The target is a thioredoxin from Gammaproteobacteria, with the sequence: MAIMELTQSNFDNVVSQHDLIIIDFWANWCAPCLTFTKIIEEVEKDYPEVVFGSVNIEKEKRLAEEFNVKSIPAVMILRDRVVVFAESGALPREGLRELIEKAKDLNTDILREAQKQKARE

The starting design is a 68-residue minibinder: DLEQAFKDFYDFVKANGYDKKKIARAVADFMDFFEKYLDENPGSKEDRLKLHIRLLDEMVEALSFVKN

Computed backbone of the complex, before any changes:
Amino acid sequence: MAIMELTQSNFDNVVSQHDLIIIDFWANWCAPCLTFTKIIEEVEKDYPEVVFGSVNIEKEKRLAEEFNVKSIPAVMILRDRVVVFAESGALPREGLRELIEKAKDLNTDILREAQKQKARE
Amino acid sequence: DLEQAFKDFYDFVKANGYDKKKIARAVADFMDFFEKYLDENPGSKEDRLKLHIRLLDEMVEALSFVKN
């Protein structure tokens, strides 16, 4: 699968249409980000059903602000629109794979209800 | 006390698996607690990753008690 560029204009649509999304926040001046991108590319090949999104924080400043991205690389995992992981720092390949596997096994009805309750607050 | 929080969450879900709204609230509250815990308890990148994997694993296990 190809890594999808996420922008302010397509973000909501992509998130609404896909059950599991891994988001990589990066910039060209960030050497550790470029190294981590290679890990993302390797893992992506094993998970064709998962959307791997790419947010360039220089181009998409509003997205970076909305998700309070303070340092890069940063990784966010959305399961049925619920953020189930958000950290700065590159992830080792095996750790990323394990996060994906666990996220796939979560009870989605409960996650959707939990997100619904938080939105009403 | 993260270990006690995991135990309390698991026990709560097991005892209340018939009430999806109550469980959803518990999940939301536990995820908020977990985020706060990580912010207040700095650790290595490796330790933080292990805690995140454990969070997801515990949620998968606990939510297996939720009834349809």

The site comprises the target's strand from Val82 to Ser88, the loop after it, and the largely helical stretch from Gly95 to Glu121. Binder helix 3 lies against the strand and target Leu99 and Lys102, while helix 2 follows the target from Ile110 onward. Every residue numbered 82 or higher below belongs to the target, and the rest to the binder. All structures and outcomes here are computed predictions, not measurements. Each variant is made from, and compared with, the best design so far, called the incumbent.

## Variant 1: K20Y/D32R

In helix 2, Lys20 rests on target Ile110 and Asp32 forms a salt bridge with Lys118. The variant ranks worse. Tyr20 still meets Ile110, Arg32 pairs with Glu121, and Glu35 takes over Lys118. Binder Asp29 now lies near Glu121, so repulsion may contribute, but the two mutations cannot be judged separately.

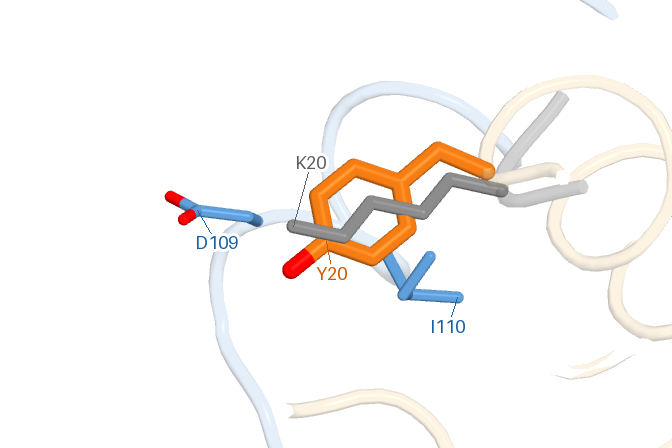
K20Y beside target Asp109 and Ile110, with the old side chain gray, the new one orange and target residues blue. Here and below, any dashes link polar atoms that lie close in one sampled model; some don't hold up in repeat predictions, and the text doesn't count them.

## Variant 2: L56E/L63I

On helix 3, Leu56 lies against target Lys102, and Leu63 against Asn107 and Ile110. Together the mutations are expected to hurt badly. The binder can no longer be placed reliably, leaving no contacts to interpret. Burying a charge at position 56 is one plausible cause.

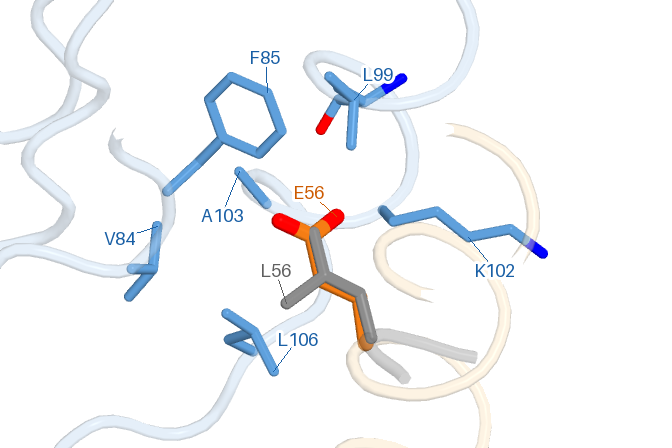
L56E among target Val84, Leu99, Lys102 and Leu106.

## Variant 3: K21S

Lys21 in helix 2 hydrogen-bonds through its backbone to target Gln117. Serine ranks about the same and is not kept. The backbone bond survives, and neither a second bond to Gln117 nor a contact between Met59 and target Leu111 brings an evident gain.

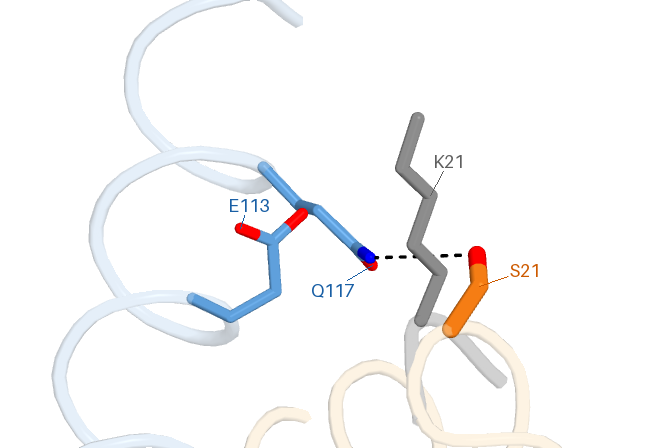
K21S near target Glu113 and Gln117.

## Variant 4: A28K/L49R

Ala28 in helix 2 touches target Lys118, while Leu49 in helix 3 covers Pro92 and Leu99. This pair underperforms severely in silico. Lys28 finds no steady partner, Arg49 shifts to Leu91 and Gly95, and helix 2 loses contacts with Ala114 and Gln117. Positive charge may suit neither the nonpolar patch nor the neighborhood of Lys118.

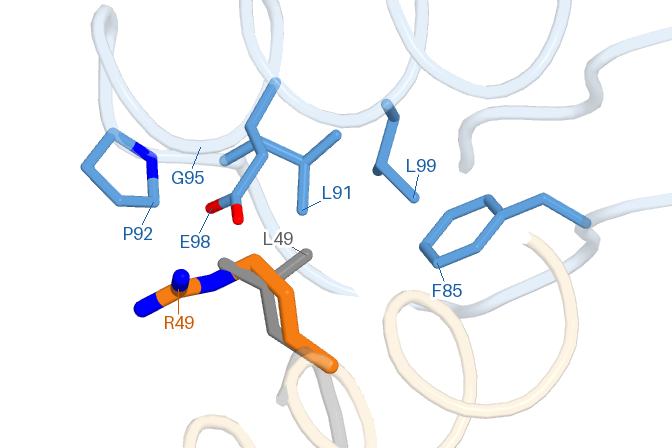
L49R with target Leu91, Pro92, Gly95 and Leu99.

## Variant 5: F30L

Phe30 in helix 2 has no steady contact with the target. Leucine ranks better, and this variant becomes the incumbent. Leu30 has no target partner either, but Lys20 gains a salt bridge to Asp109, Lys21 meets Glu113 and Met31 reaches Val82, while Arg25 releases Gln117. The smaller side chain may let the helix settle differently.

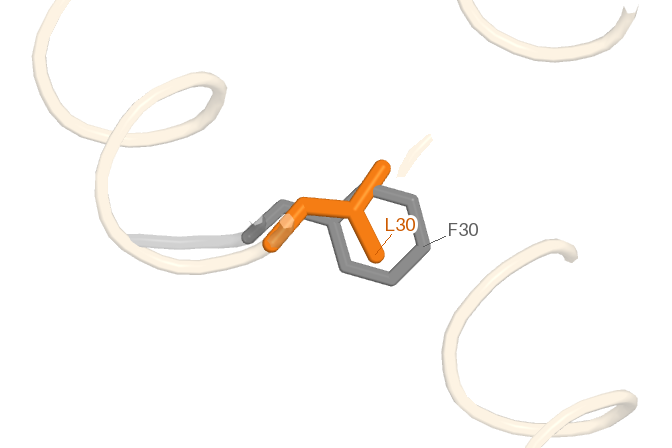
F30L, with no target residue close enough to draw.

## Variant 6: L56Y

Leu56 leans on target Lys102. With tyrosine there, the design ranks far worse. The ring touches Leu99, Lys102 and Leu106, and the hydroxyl bonds to the backbone of Val84, yet helix 2 trades its newly gained contacts for earlier ones. The extra bulk probably shifts the binder's seating.

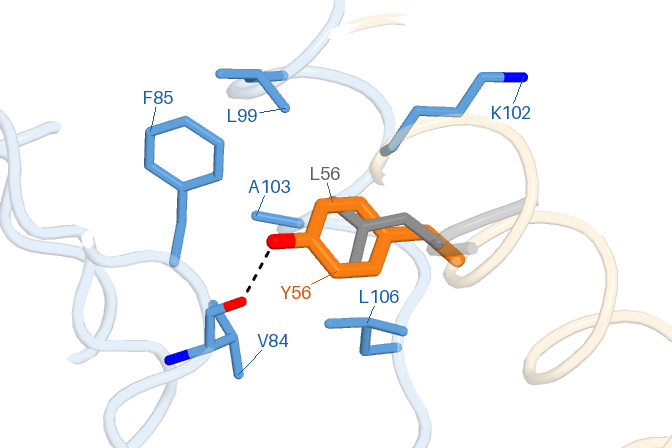
L56Y amid target Val84, Leu99, Lys102 and Leu106.

## Variant 7: R48K/L56D

Arg48 in helix 3 makes a salt bridge with target Glu87, and Leu56 contacts Lys102. The combination is expected to hurt greatly. Lys48 only grazes Glu87, Asp56 remains against Lys102, and Lys45 loses its bond to the Ser88 backbone. The lost bridge, a partly buried carboxylate or both could be responsible.

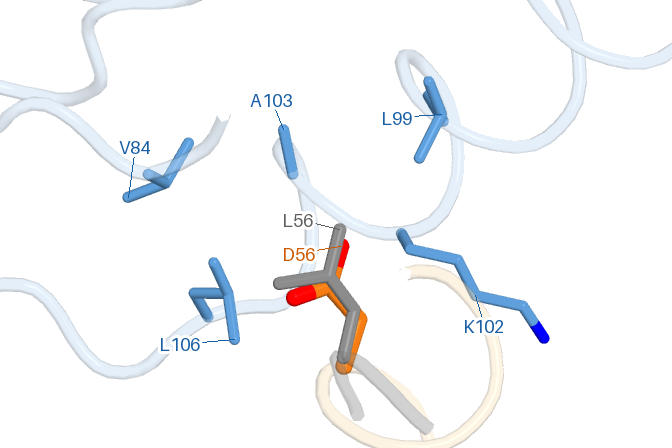
L56D facing target Val84, Leu99 and Lys102.

## Variant 8: K45L

Lys45 in helix 3 forms hydrogen bonds with target Ser88, including its backbone. Leucine underperforms in silico. It settles against Gly89 and Leu91, but nonpolar contact apparently does not replace hydrogen bonding where the strand enters the loop.

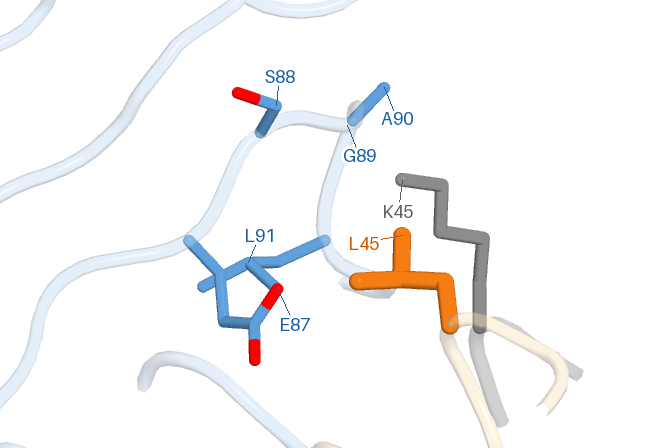
K45L alongside target Ser88, Gly89 and Leu91.

## Variant 9: R25K/I53L

Arg25 in helix 2 pairs with target Glu121, and Ile53 in helix 3 sits on Glu98 and Leu99. The variant ranks worse. Lys25 loses the bridge and merely brushes Gln117, whereas Leu53 keeps both partners and adds Lys102. The missing bridge is the likelier cause, though this pair does not isolate it.

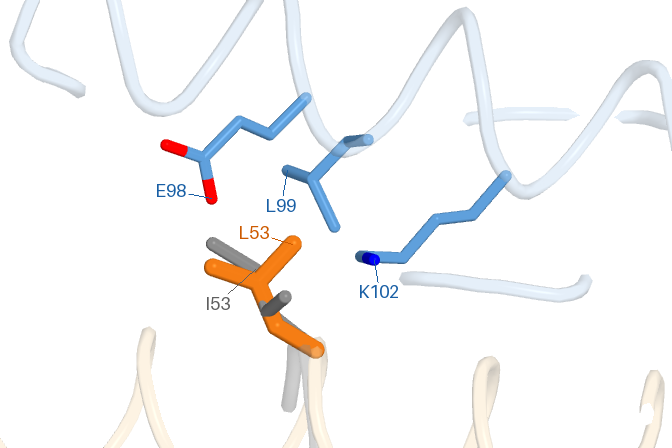
I53L against target Glu98, Leu99 and Lys102.

## Variant 10: K45Q/S64K

Lys45 bonds to target Ser88, while Ser64, at the far end of helix 3, has no steady target partner. The pair outperforms the incumbent in silico, and both mutations are carried forward. Gln45 hydrogen-bonds to the backbone of Ala90, and Lys64 makes no lasting contact. Glutamine may suit the loop better, but an indirect contribution from Lys64 is also possible.

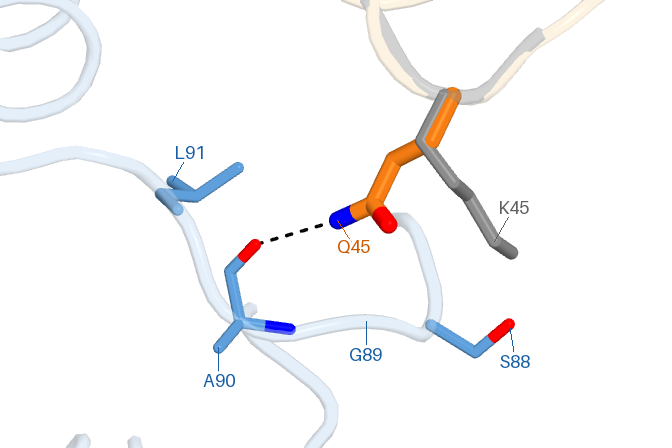
K45Q beside target Ser88, Gly89, Ala90 and Leu91.

## Variant 11: D57N

Asp57 in helix 3 forms a salt bridge with target Lys102. Asparagine leaves the ranking essentially unchanged, so the incumbent stays. Asn57 still touches the lysine and hydrogen-bonds to it, suggesting that a neutral polar partner suffices.

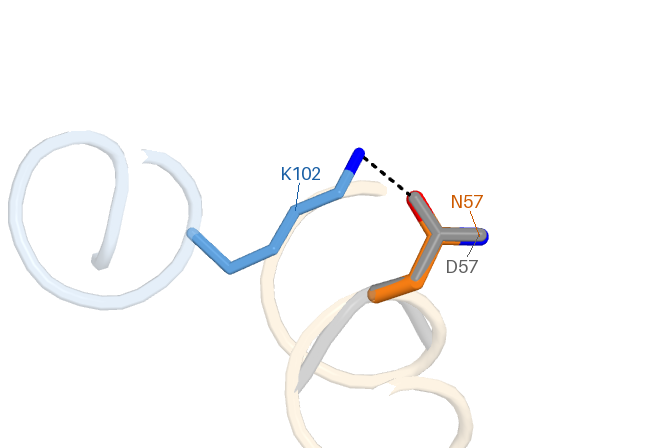
D57N next to target Lys102.

## Variant 12: L38A

Leu38 in helix 2 makes only glancing contact with target Glu87. Shortening it is expected to hurt. Ala38 has no steady target contact, a difference too small to explain the result. Leucine may support the binder's own fold.

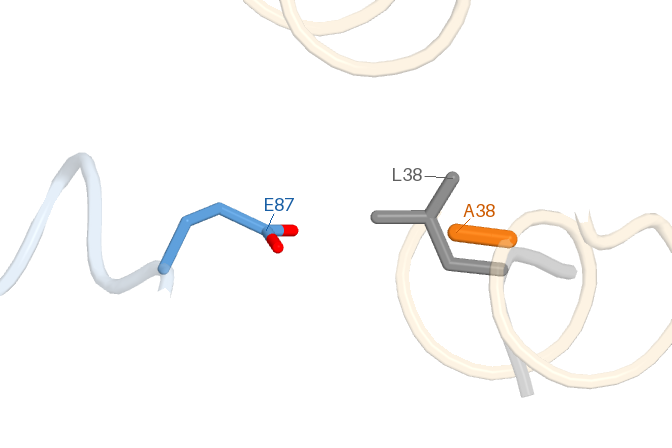
L38A near target Glu87.

## Variant 13: R48E

Arg48 is paired with target Glu87. The charge reversal ranks far worse. Glu48 sits close to Glu87, probably turning attraction into repulsion, and a new contact between Met31 and target Val84 does not compensate.

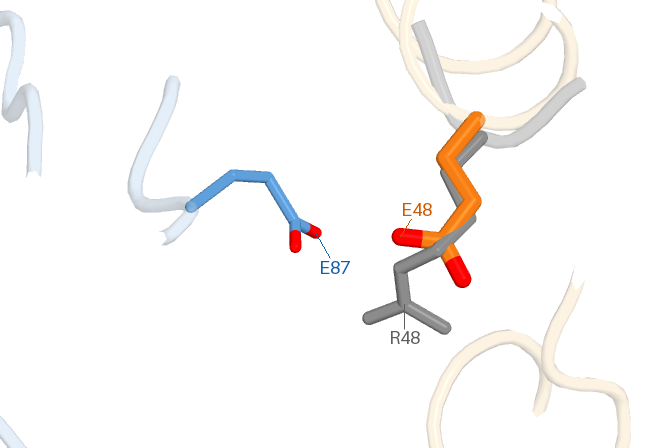
R48E opposite target Glu87.

## Variant 14: I53M

Ile53 rests on target Glu98 and Leu99. Methionine performs about equally in silico and is not adopted. It additionally reaches Gly95 and Lys102, but broader contact here seems to add little.

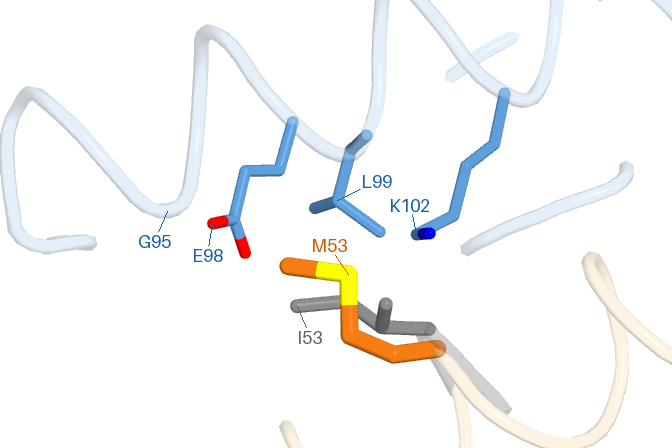
I53M with target Gly95, Glu98, Leu99 and Lys102.

## Variant 15: L56F

In the incumbent, Leu56 touches target Val84 and Lys102. Phenylalanine underperforms by a wide margin in silico. It adds contacts with Leu99, Ala103 and Leu106, while helix 2 rearranges its contacts just as it does with tyrosine. Because this ring has no hydroxyl, size and shape are the likely shared problem.

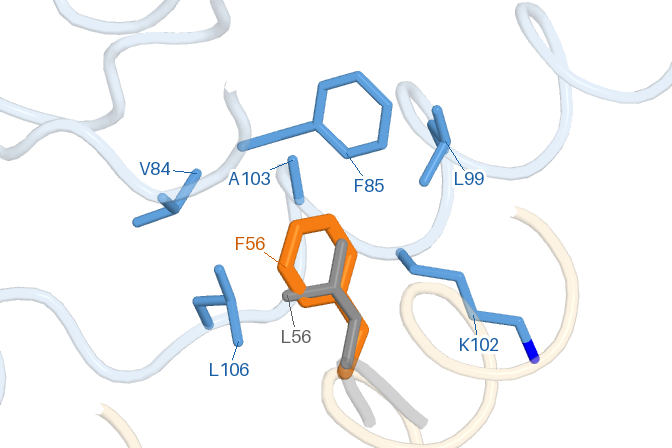
L56F among target Val84, Leu99, Lys102, Ala103 and Leu106.

## Variant 16: I53K

Lysine replaces Ile53, the neighbor of target Glu98 and Leu99. The variant ranks about level with the incumbent, which is retained. Lys53 gives up Leu99 but touches Lys102 and forms a salt bridge with Glu98. The position is probably exposed enough to accept a charge.

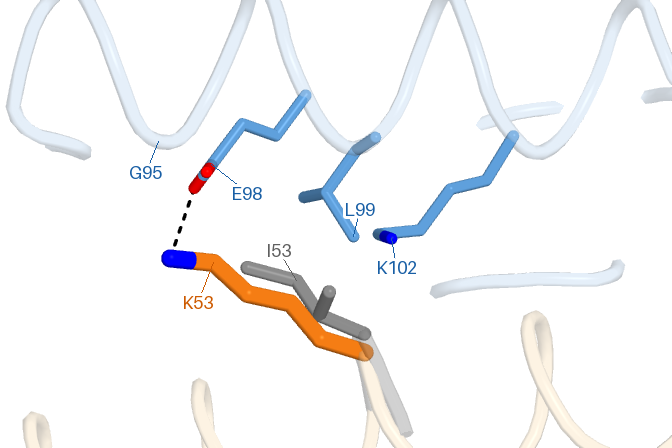
I53K beside target Glu98, Leu99 and Lys102.

## Variant 17: R25L

Arg25 bridges to target Glu121 and bonds through its backbone to Gln117. The mutation is expected to hurt. Leu25 holds neither partner, and Lys21 also loses its backbone bond to Gln117. Together with variant 9, this suggests that arginine's reach and charged tip both matter.

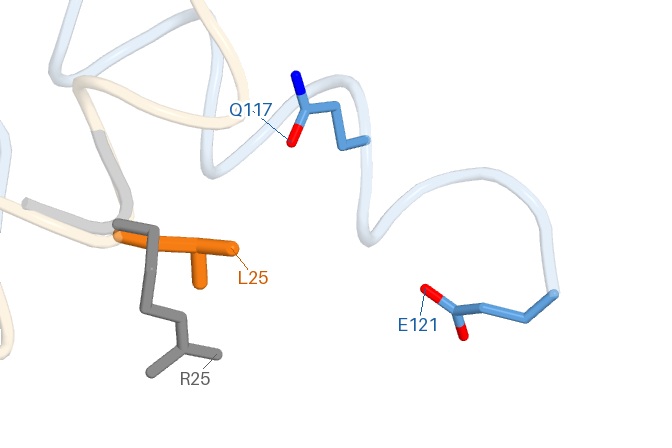
R25L near target Gln117 and Glu121.

## Variant 18: A28L

Ala28 has no steady target contact in the incumbent. Leucine is expected to help, and it is kept. Leu28 lies against Ala114 and Lys118, although Met31 loses Val82. It probably fills a gap between the target alanine and the hydrocarbon stem of the lysine, where Lys28 in variant 4 finds no hold.

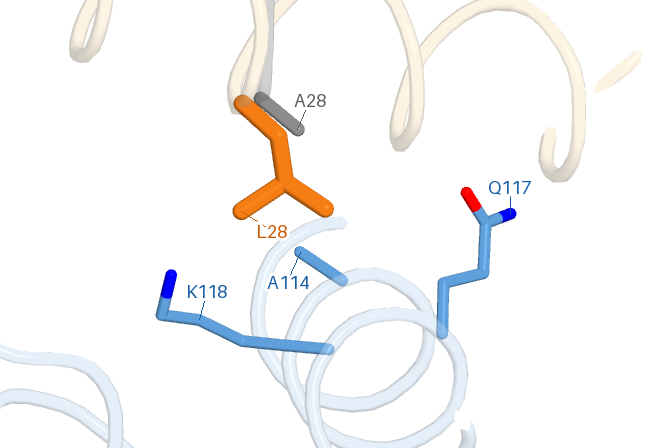
A28L with target Ala114, Gln117 and Lys118.

## Variant 19: I23V

Ile23 in helix 2 contacts target Ile110. Valine makes no clear difference to the ranking and is not taken up. It preserves the contact, so the extra carbon of isoleucine appears dispensable.

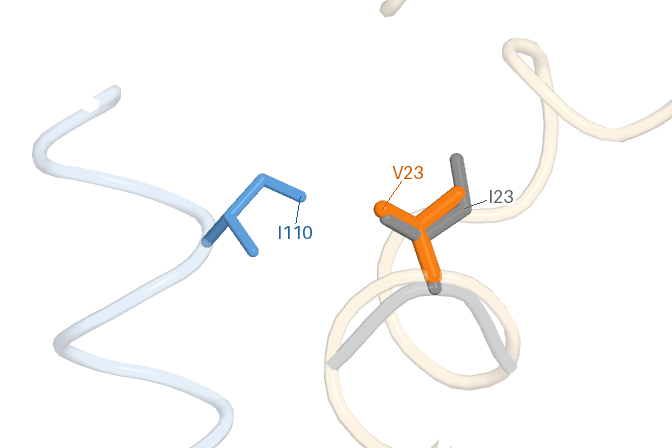
I23V against target Ile110.

## The final design and what the predictions favor

The best design carries A28L/F30L/K45Q/S64K, ranks far better than the start and has a confidently predicted interface. Its sequence is: DLEQAFKDFYDFVKANGYDKKKIARAVLDLMDFFEKYLDENPGSQEDRLKLHIRLLDEMVEALKFVKN

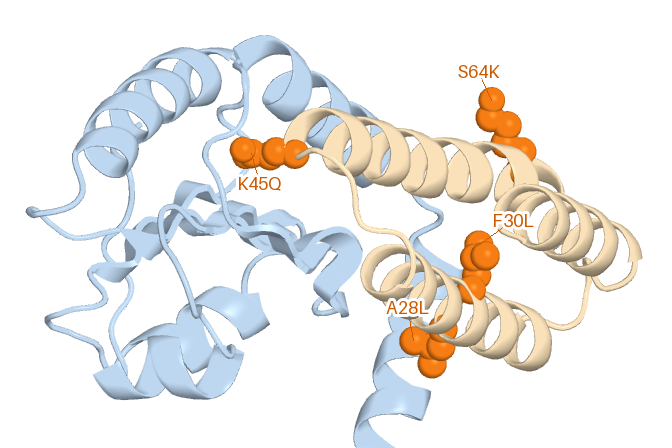
The final complex, with the target pale blue, the binder pale orange and side chains that differ from the start as orange spheres.

On binder helix 3, the predictions favor leucine at 56 against target Val84 and Lys102, arginine at 48 opposite Glu87, and a hydrogen-bonding side chain at 45 near Ser88 and Ala90. Nonpolar Leu49 covers Pro92 and Leu99, though its only replacement comes in a double mutation. His52 and Val60 also line the interface but are untested. Position 53 accepts isoleucine, methionine or lysine, and 57 accepts aspartate or asparagine.

On helix 2, they favor leucine at 28 against target Ala114 and Lys118, arginine at 25 for Glu121, and leucines at 30 and 38, which probably act through the binder's own packing. Position 21 tolerates serine, and 23 tolerates valine against Ile110.

The predictions argue against aromatic rings at 56, even though they touch more of the target, and against negative charge at 48. With less certainty, since the evidence comes from paired mutations, they also disfavor acids at 56 and positive charge at 28 or 49.